Mutations in a nanobody designed against a Sphingobacterium lumazine-binding protein

The target is a lumazine-binding protein from Sphingobacterium, possibly a single domain of it, with this sequence: MILNTYLEAVTVGSIDLNKFLFADDFQYSNVNNNDRAGKKEYIKFLKANKGNKYDCRSSYEILSQDGKVCVAKATMAFDNFTRVDYITLNQGKDGWKVSKVETTYP

The binder is a nanobody (VHH) that starts as: QVQLVESGGGLVQAGDSLRLSCAASGLTIGLYDMGWFRQAPGREREFVASILAFGHITYGTDSVKGRFAISRDNAKNTMYLQMNSLKPEDTAVYYCAAGAGSSRASSWRYWGQGTQVTVSS

A model of the two together, with the target as the first chain:
Amino acid sequence: MILNTYLEAVTVGSIDLNKFLFADDFQYSNVNNNDRAGKKEYIKFLKANKGNKYDCRSSYEILSQDGKVCVAKATMAFDNFTRVDYITLNQGKDGWKVSKVETTYP
Amino acid sequence: QVQLVESGGGLVQAGDSLRLSCAASGLTIGLYDMGWFRQAPGREREFVASILAFGHITYGTDSVKGRFAISRDNAKNTMYLQMNSLKPEDTAVYYCAAGAGSSRASSWRYWGQGTQVTVSS
């Protein structure tokens, strides 16, 4: 599932491929501080951290799925903080792609 | 190829302030999780603070959280640790690190050589 691929890219730094994971209009934001990045910048971040494994427990759950839109919540629990990504996926002609990630630190 | 160089350490009296710098080369600090650790003689390396690639900040203890401030300047490719109200127990070698976000020292990929901070009473 594309969510497992996303989590692996973020937590293990194993992104070998993948502008196909993200929609062309992809946007990332850190909701707590309003930092934002587009597709190119977020992929640059993932590439720079290739091989850097996060020391966290990760999981996800599907929050909603309405036709061609899916929203999931990914949780990355570290020793001293938790990162939560709200992930929006859209199904287009080329399959499902991640179109938005909104990170919070509850 | 990757190099982290700490500076700004020294001998100070209790109550003083110091600002440590970590200058990076071979990596762009804005793309990495960055952190500070410290090690006193006979002790394990201790997590002090981190600033994540997209700006989330964590501190190791409540004592540090109220007195120390981590920051970075992406234009200068440099991370900082502002240390206020220093106490003798803050005496340690301070290390900067890059490549994780964890409070566990073993998780971090890149390390500096350290700068000594000594706080006399």

The site on the target spans a helical face (Tyr42, Lys44, Phe45, Ala48, Asn49), strand residues (Tyr28, Asn30, Asp35) and loops bearing both aromatic (Tyr54, Phe81, Tyr105) and polar side chains (Asn33, Asn52, Asp55, Asp79). All structures and outcomes here are computed predictions, not measurements.

Numbering is sequential along each chain and follows no antibody scheme. Residues belong to the binder unless marked as the target's. Each mutant is built on and compared with the running best, initially the starting design, and only favored mutants are carried forward.

(1) L52V, in CDR2, is strongly disfavored by the calculation. Leu52 rests against target Phe81 and Tyr105, whereas the mutant cannot be placed reliably. Valine is also hydrophobic, but it may be too short to reach both rings.

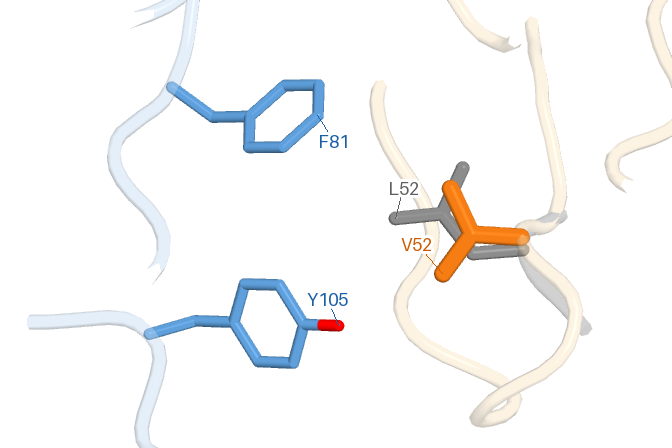
L52V laid onto the earlier pose, with the old side chain gray, the new one orange and target Phe81 and Tyr105 blue. These views use one predicted model apiece and draw its polar contacts as dashes; the text counts only contacts that most of the models share.

(2) S102L and S107K, both in CDR3, are predicted to destabilize the complex greatly. Ser102 grazes target Asp55 and Ser107 hydrogen-bonds to it. No dependable binding mode emerges for the mutant. Although lysine could pair with aspartate, the added bulk at either position may not fit.

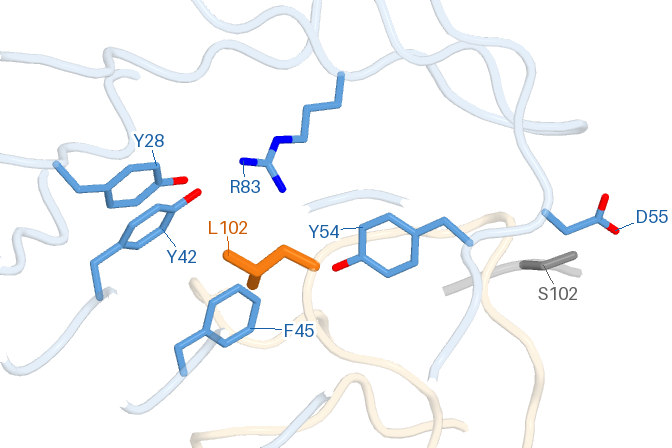
S102L laid onto the earlier pose, with target Phe45, Tyr54, Asp55 and Arg83.

(3) The calculation disfavors R109S in CDR3. Arg109 hydrogen-bonds to target Asn52, a partner probably beyond the reach of serine, although the mutant's placement is too uncertain to confirm this.

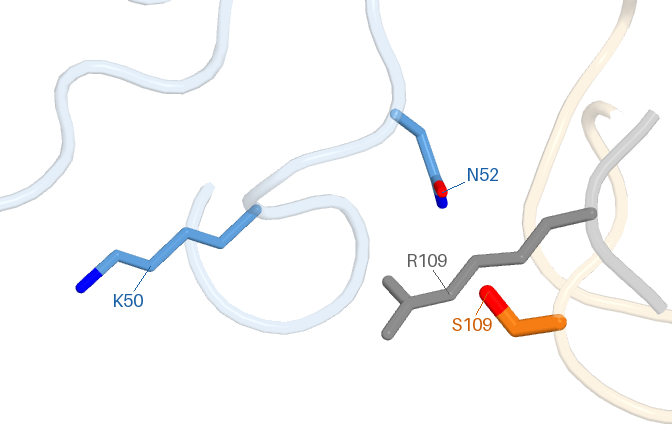
R109S beside target Lys50 and Asn52.

(4) F54D in CDR2 with S102V in CDR3 is strongly disfavored. Phe54 nestles among target Tyr28, Tyr42 and Phe45 while its backbone hydrogen-bonds to target Asn30 and Asn33; Ser102 only brushes target Asp55. The mutant has no well-defined docking. Burying a charge among aromatic rings is a likely cost, but the valine may also contribute.

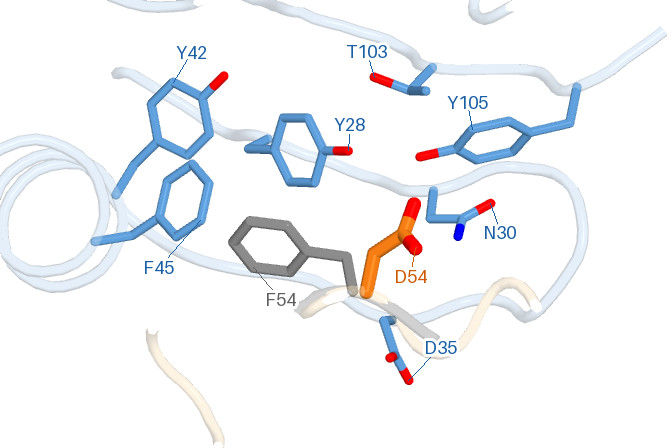
F54D laid onto the earlier pose, with target Tyr28, Asn30, Tyr42 and Phe45.

(5) S107H alone is predicted to destabilize the complex severely. The serine that hydrogen-bonds to target Asp55 gives way to a ring, and the binder's position becomes uncertain. This suggests limited room at position 107.

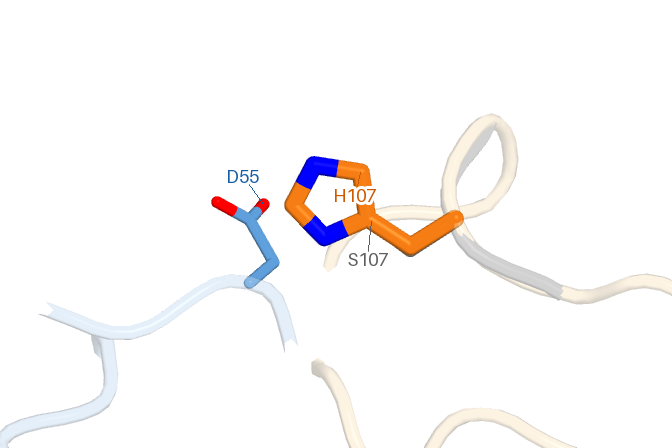
S107H laid onto the earlier pose, with target Asp55.

(6) G55N, in CDR2, is favored by the calculation and becomes the running best. Gly55 makes only glancing contact with target Asn33 and Asp35. Asn55 hydrogen-bonds to the former through its backbone and to the latter through its side chain. An amide is a good donor for a carboxylate, which plausibly explains the gain.

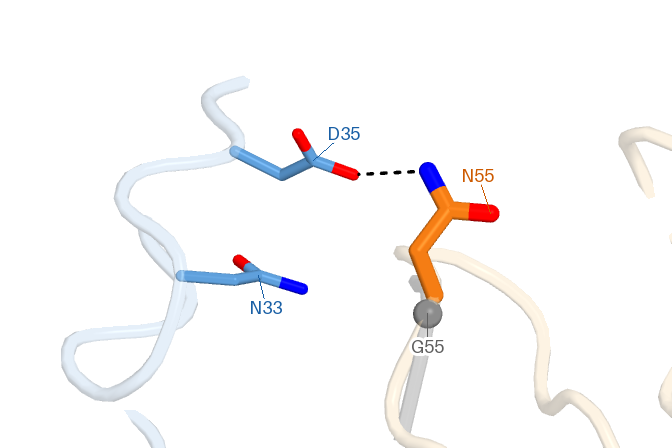
G55N beside target Asn33 and Asp35.

(7) Combining D33V in CDR1 with S102H in CDR3 is strongly disfavored. Asp33 hydrogen-bonds to target Tyr54, and Ser102 lies at the fringe of target Asp55, Phe78, Asn80 and Phe81. The mutant yields no trustworthy arrangement. Valine cannot make that hydrogen bond and histidine may crowd the target loops, but their effects cannot be separated.

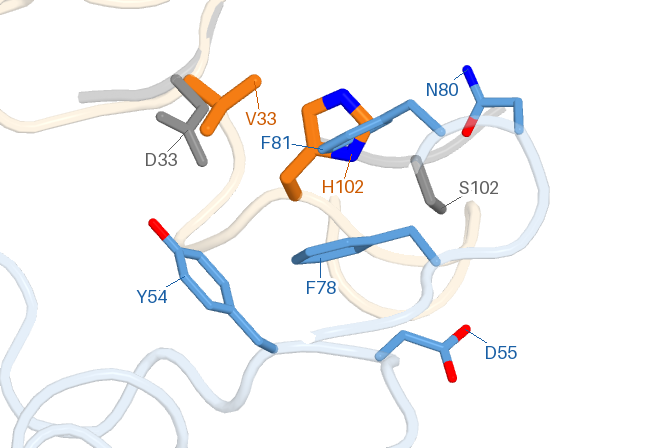
S102H and D33V laid onto the earlier pose, with target Tyr54, Asp55, Phe78 and Phe81.

(8) T58V, in CDR2, is predicted to stabilize the complex and joins G55N in the running best. Both side chains lean against target Phe81. Exchanging a hydroxyl for a methyl preserves the shape while presumably offering the ring a better nonpolar partner.

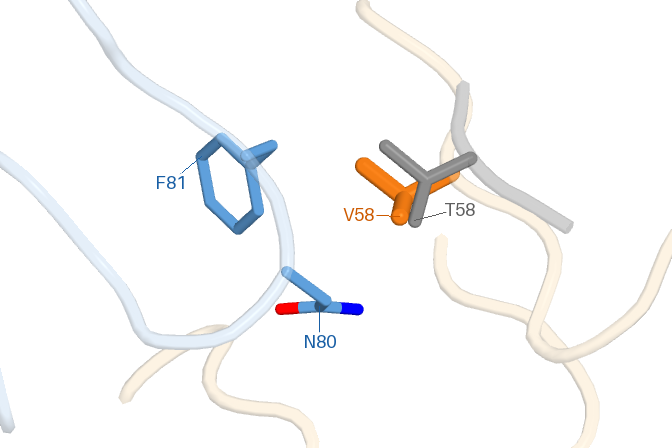
T58V beside target Asn80 and Phe81.

(9) The CDR3 triple mutant A100Y, R104M and R109I is heavily disfavored. Ala100 contacts target Tyr54, and Tyr100 extends this to target Asn49, Asn52 and Lys53. However, Met104 loses the salt bridge to target Asp55, and Ile109 meets target Asn52 without a hydrogen bond. The wider contact apparently fails to repay the lost polar interactions, though no mutation is isolated.

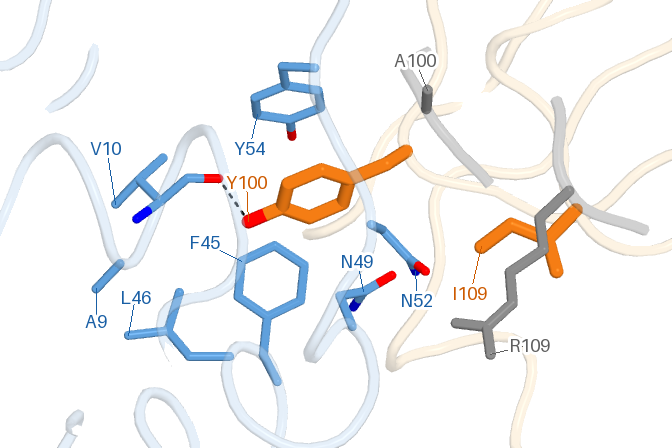
A100Y and R109I with target Phe45, Asn49, Asn52 and Tyr54.

(10) A large destabilization is predicted for R109D. The hydrogen bond to target Asn52 disappears and Asp109 finds no lasting partner, although Arg104 gains contact with target Asp55. In this background, the lost bond, the reversed charge or both may be responsible.

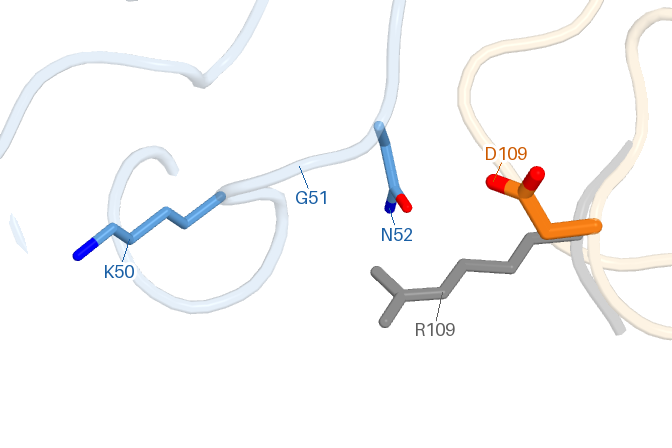
R109D beside target Lys50, Gly51 and Asn52.

(11) F54G and H56L in CDR2, together with G99F in CDR3, are strongly disfavored. In the running best, Phe54 sits against the target's aromatic cluster and Ala37, His56 lies on target Tyr105, and Gly99 skims target Asn52 and Tyr54. The mutant cannot be positioned with confidence. Removing the Phe54 ring is a plausible cause, but either other mutation could share the cost.

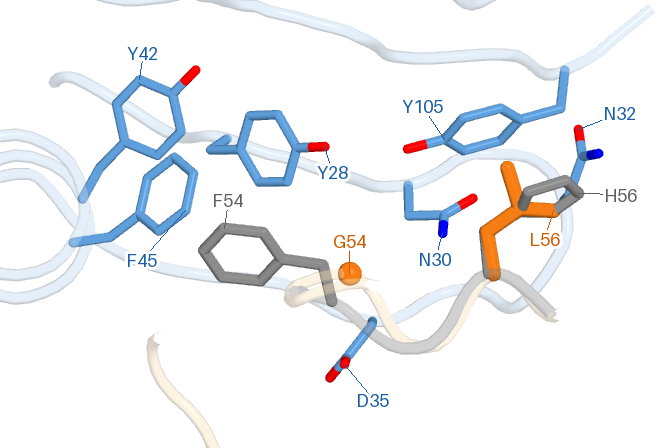
F54G and H56L laid onto the earlier pose, with target Tyr28, Tyr42, Phe45 and Tyr105.

(12) The calculation strongly disfavors F54Y. Only a hydroxyl is added, yet the binding mode becomes unreliable. The space bounded by target Tyr28, Ala37, Tyr42 and Phe45 may lack either room or a polar partner for it.

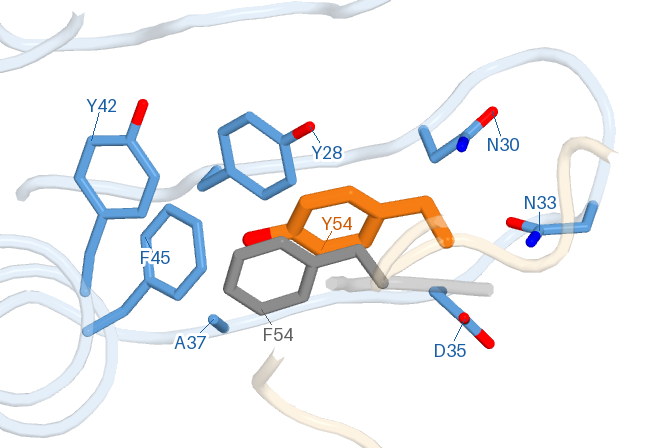
F54Y among target Tyr28, Ala37, Tyr42 and Phe45.

(13) R109F is predicted to destabilize the complex. Phe109 still lies against target Asn52 but cannot reproduce arginine's hydrogen bond. Nonpolar contact seems an incomplete substitute here.

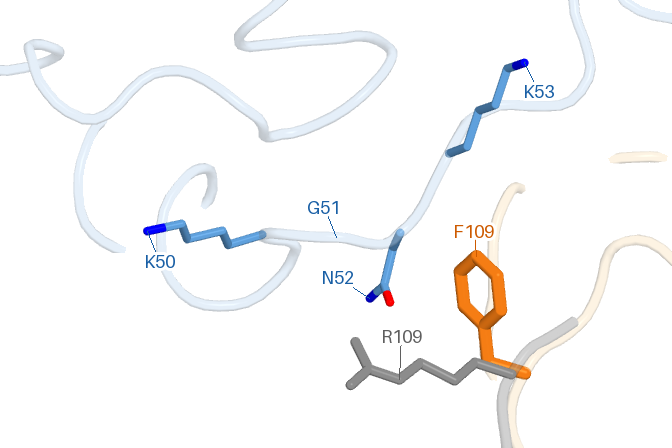
R109F beside target Lys50, Gly51, Asn52 and Lys53.

(14) S107D is disfavored by the calculation. Where serine contacts target Asp55, the mutant brings two carboxylates close together, which probably repel. In CDR1, Tyr32 also loses contact with target Asn49.

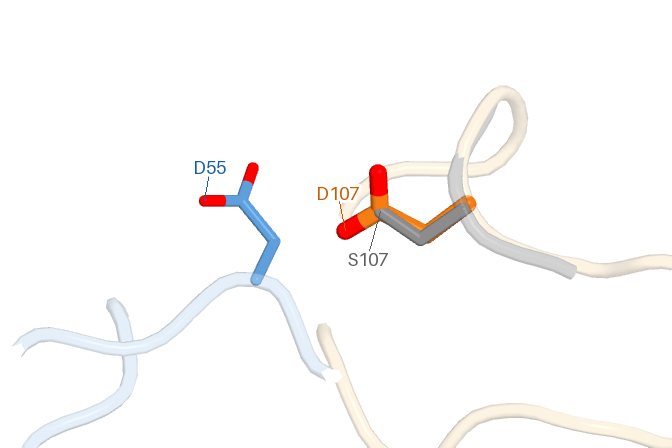
S107D beside target Asp55.

(15) Y32N in CDR1, with F54M and N55H in CDR2, is predicted to destabilize the complex greatly. Tyr32 contacts target Ala48 and Asn49 and hydrogen-bonds to the former's backbone, Phe54 occupies the aromatic cluster, and Asn55 bonds to target Asn33 and Asp35. No reliable geometry is found for the mutant. Losing two rings and an amide may weaken several anchors at once.

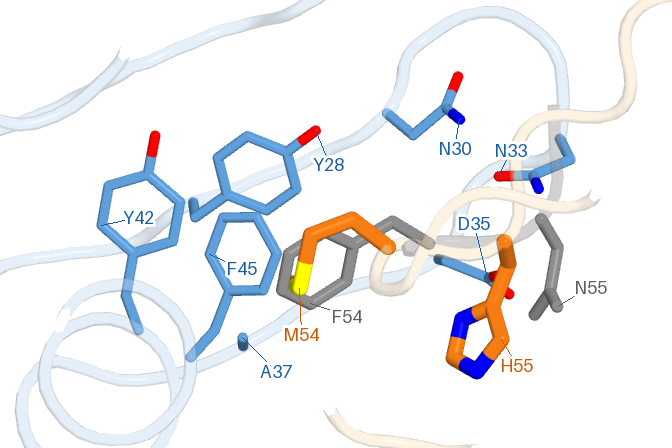
F54M and N55H with target Tyr28, Asn33, Asp35, Tyr42 and Phe45.

(16) The CDR1 mutations L31Y, Y32F and D33N are favored together, and all three enter the running best. Tyr31 keeps leucine's contacts with target Lys44, Phe45 and Ala48 and its backbone hydrogen bond to target Asn49. Phe32 stays against target Ala48 and Asn49, and Asn33 against target Tyr54, but each gives up a hydrogen bond. In CDR3, the Gly99 backbone now bonds to target Asn52 as Arg109 releases it, and Ser102 bonds to target Asp55. The benefit may come partly from this resettling and cannot be assigned to one mutation here.

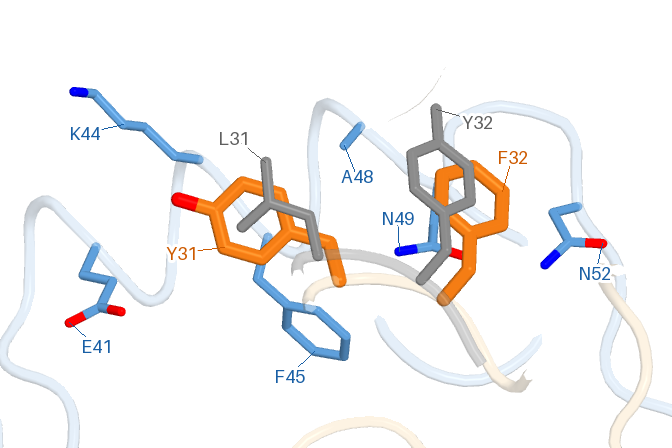
L31Y and Y32F with target Lys44, Phe45, Ala48 and Asn49.

(17) A53P in CDR2 with R109D in CDR3 is predicted to stabilize the complex, and both are carried forward. Pro53, like alanine, rests on target Phe45 and may stiffen its own loop. Asp109 has no persistent contact, forfeiting arginine's hydrogen bond to the backbone of target Gly51. Meanwhile, Phe32 reaches target Asn52 and Ala100 forms a backbone-to-backbone hydrogen bond with target Asp55. In contrast to mutant 10, arginine may be dispensable because Gly99 now engages target Asn52, or proline may simply outweigh its loss.

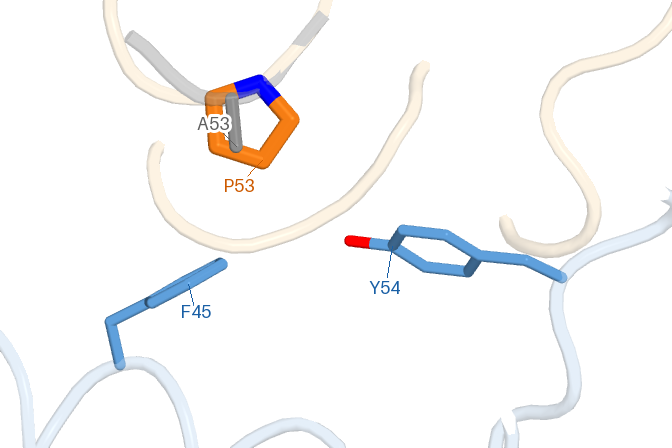
A53P beside target Phe45 and Tyr54.

(18) N33D, which restores the starting CDR1 residue, is strongly disfavored. Asn33 lies against target Tyr54, whereas Asp33 scarcely reaches it. Phe32 also loses target Asn49 and Asn52, and Gly99 loses its hydrogen bond to the latter. This single change suggests that, in the present background, the neutral amide helps seat both CDR1 and CDR3.

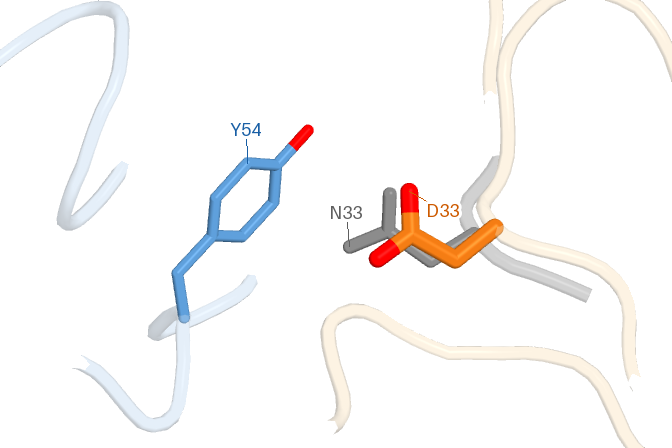
N33D beside target Tyr54.

The best design overall is mutant 17, which carries L31Y, Y32F, D33N, A53P, G55N, T58V and R109D. The calculation strongly favors it over the start and models its interface with confidence. Its sequence is: QVQLVESGGGLVQAGDSLRLSCAASGLTIGYFNMGWFRQAPGREREFVASILPFNHIVYGTDSVKGRFAISRDNAKNTMYLQMNSLKPEDTAVYYCAAGAGSSRASSWDYWGQGTQVTVSS

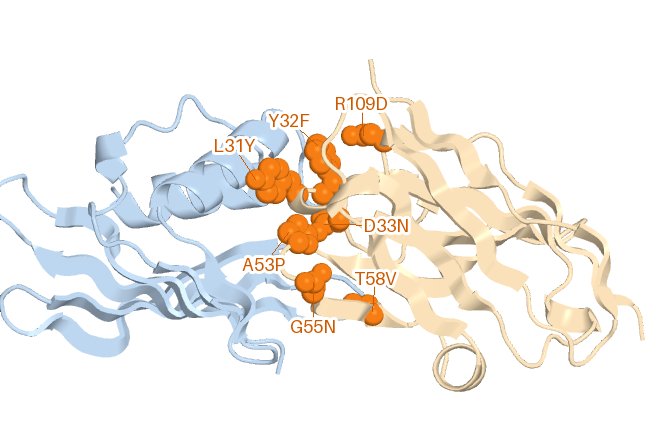
The final complex, with the target pale blue, the binder pale orange and side chains that differ from the start as orange spheres.

Against this target, the predictions favor a CDR2 that matches the aromatic surface closely with nonpolar side chains. Phe54 sits among target Tyr28, Tyr42 and Phe45, Pro53 adjoins target Phe45, and Leu52 and Val58 cover target Phe81. Alongside them, His56 meets target Tyr105 and the Asn55 amide bonds to target Asp35. In CDR1, the favored combination places aromatic residues at 31 and 32 along the target helix and neutral Asn33 against target Tyr54.

In CDR3, the predictions favor polar partners for target Asp55: a positive Arg104 and small serines at 102 and 107. Gly99 and Ala100 add backbone hydrogen bonds to target Asn52 and Asp55. Arginine is preferred at 109 while it bonds to target Asn52, but aspartate is accommodated alongside the altered CDR1 and Pro53.

The single mutants argue against shortening Leu52, adding a hydroxyl to Phe54, placing bulk or negative charge at 107, and returning aspartate to 33 in the final background. Larger residues at 99, 100 and 102 and the loss of Arg104 appear only in disfavored combinations, so the computed case against them is less direct.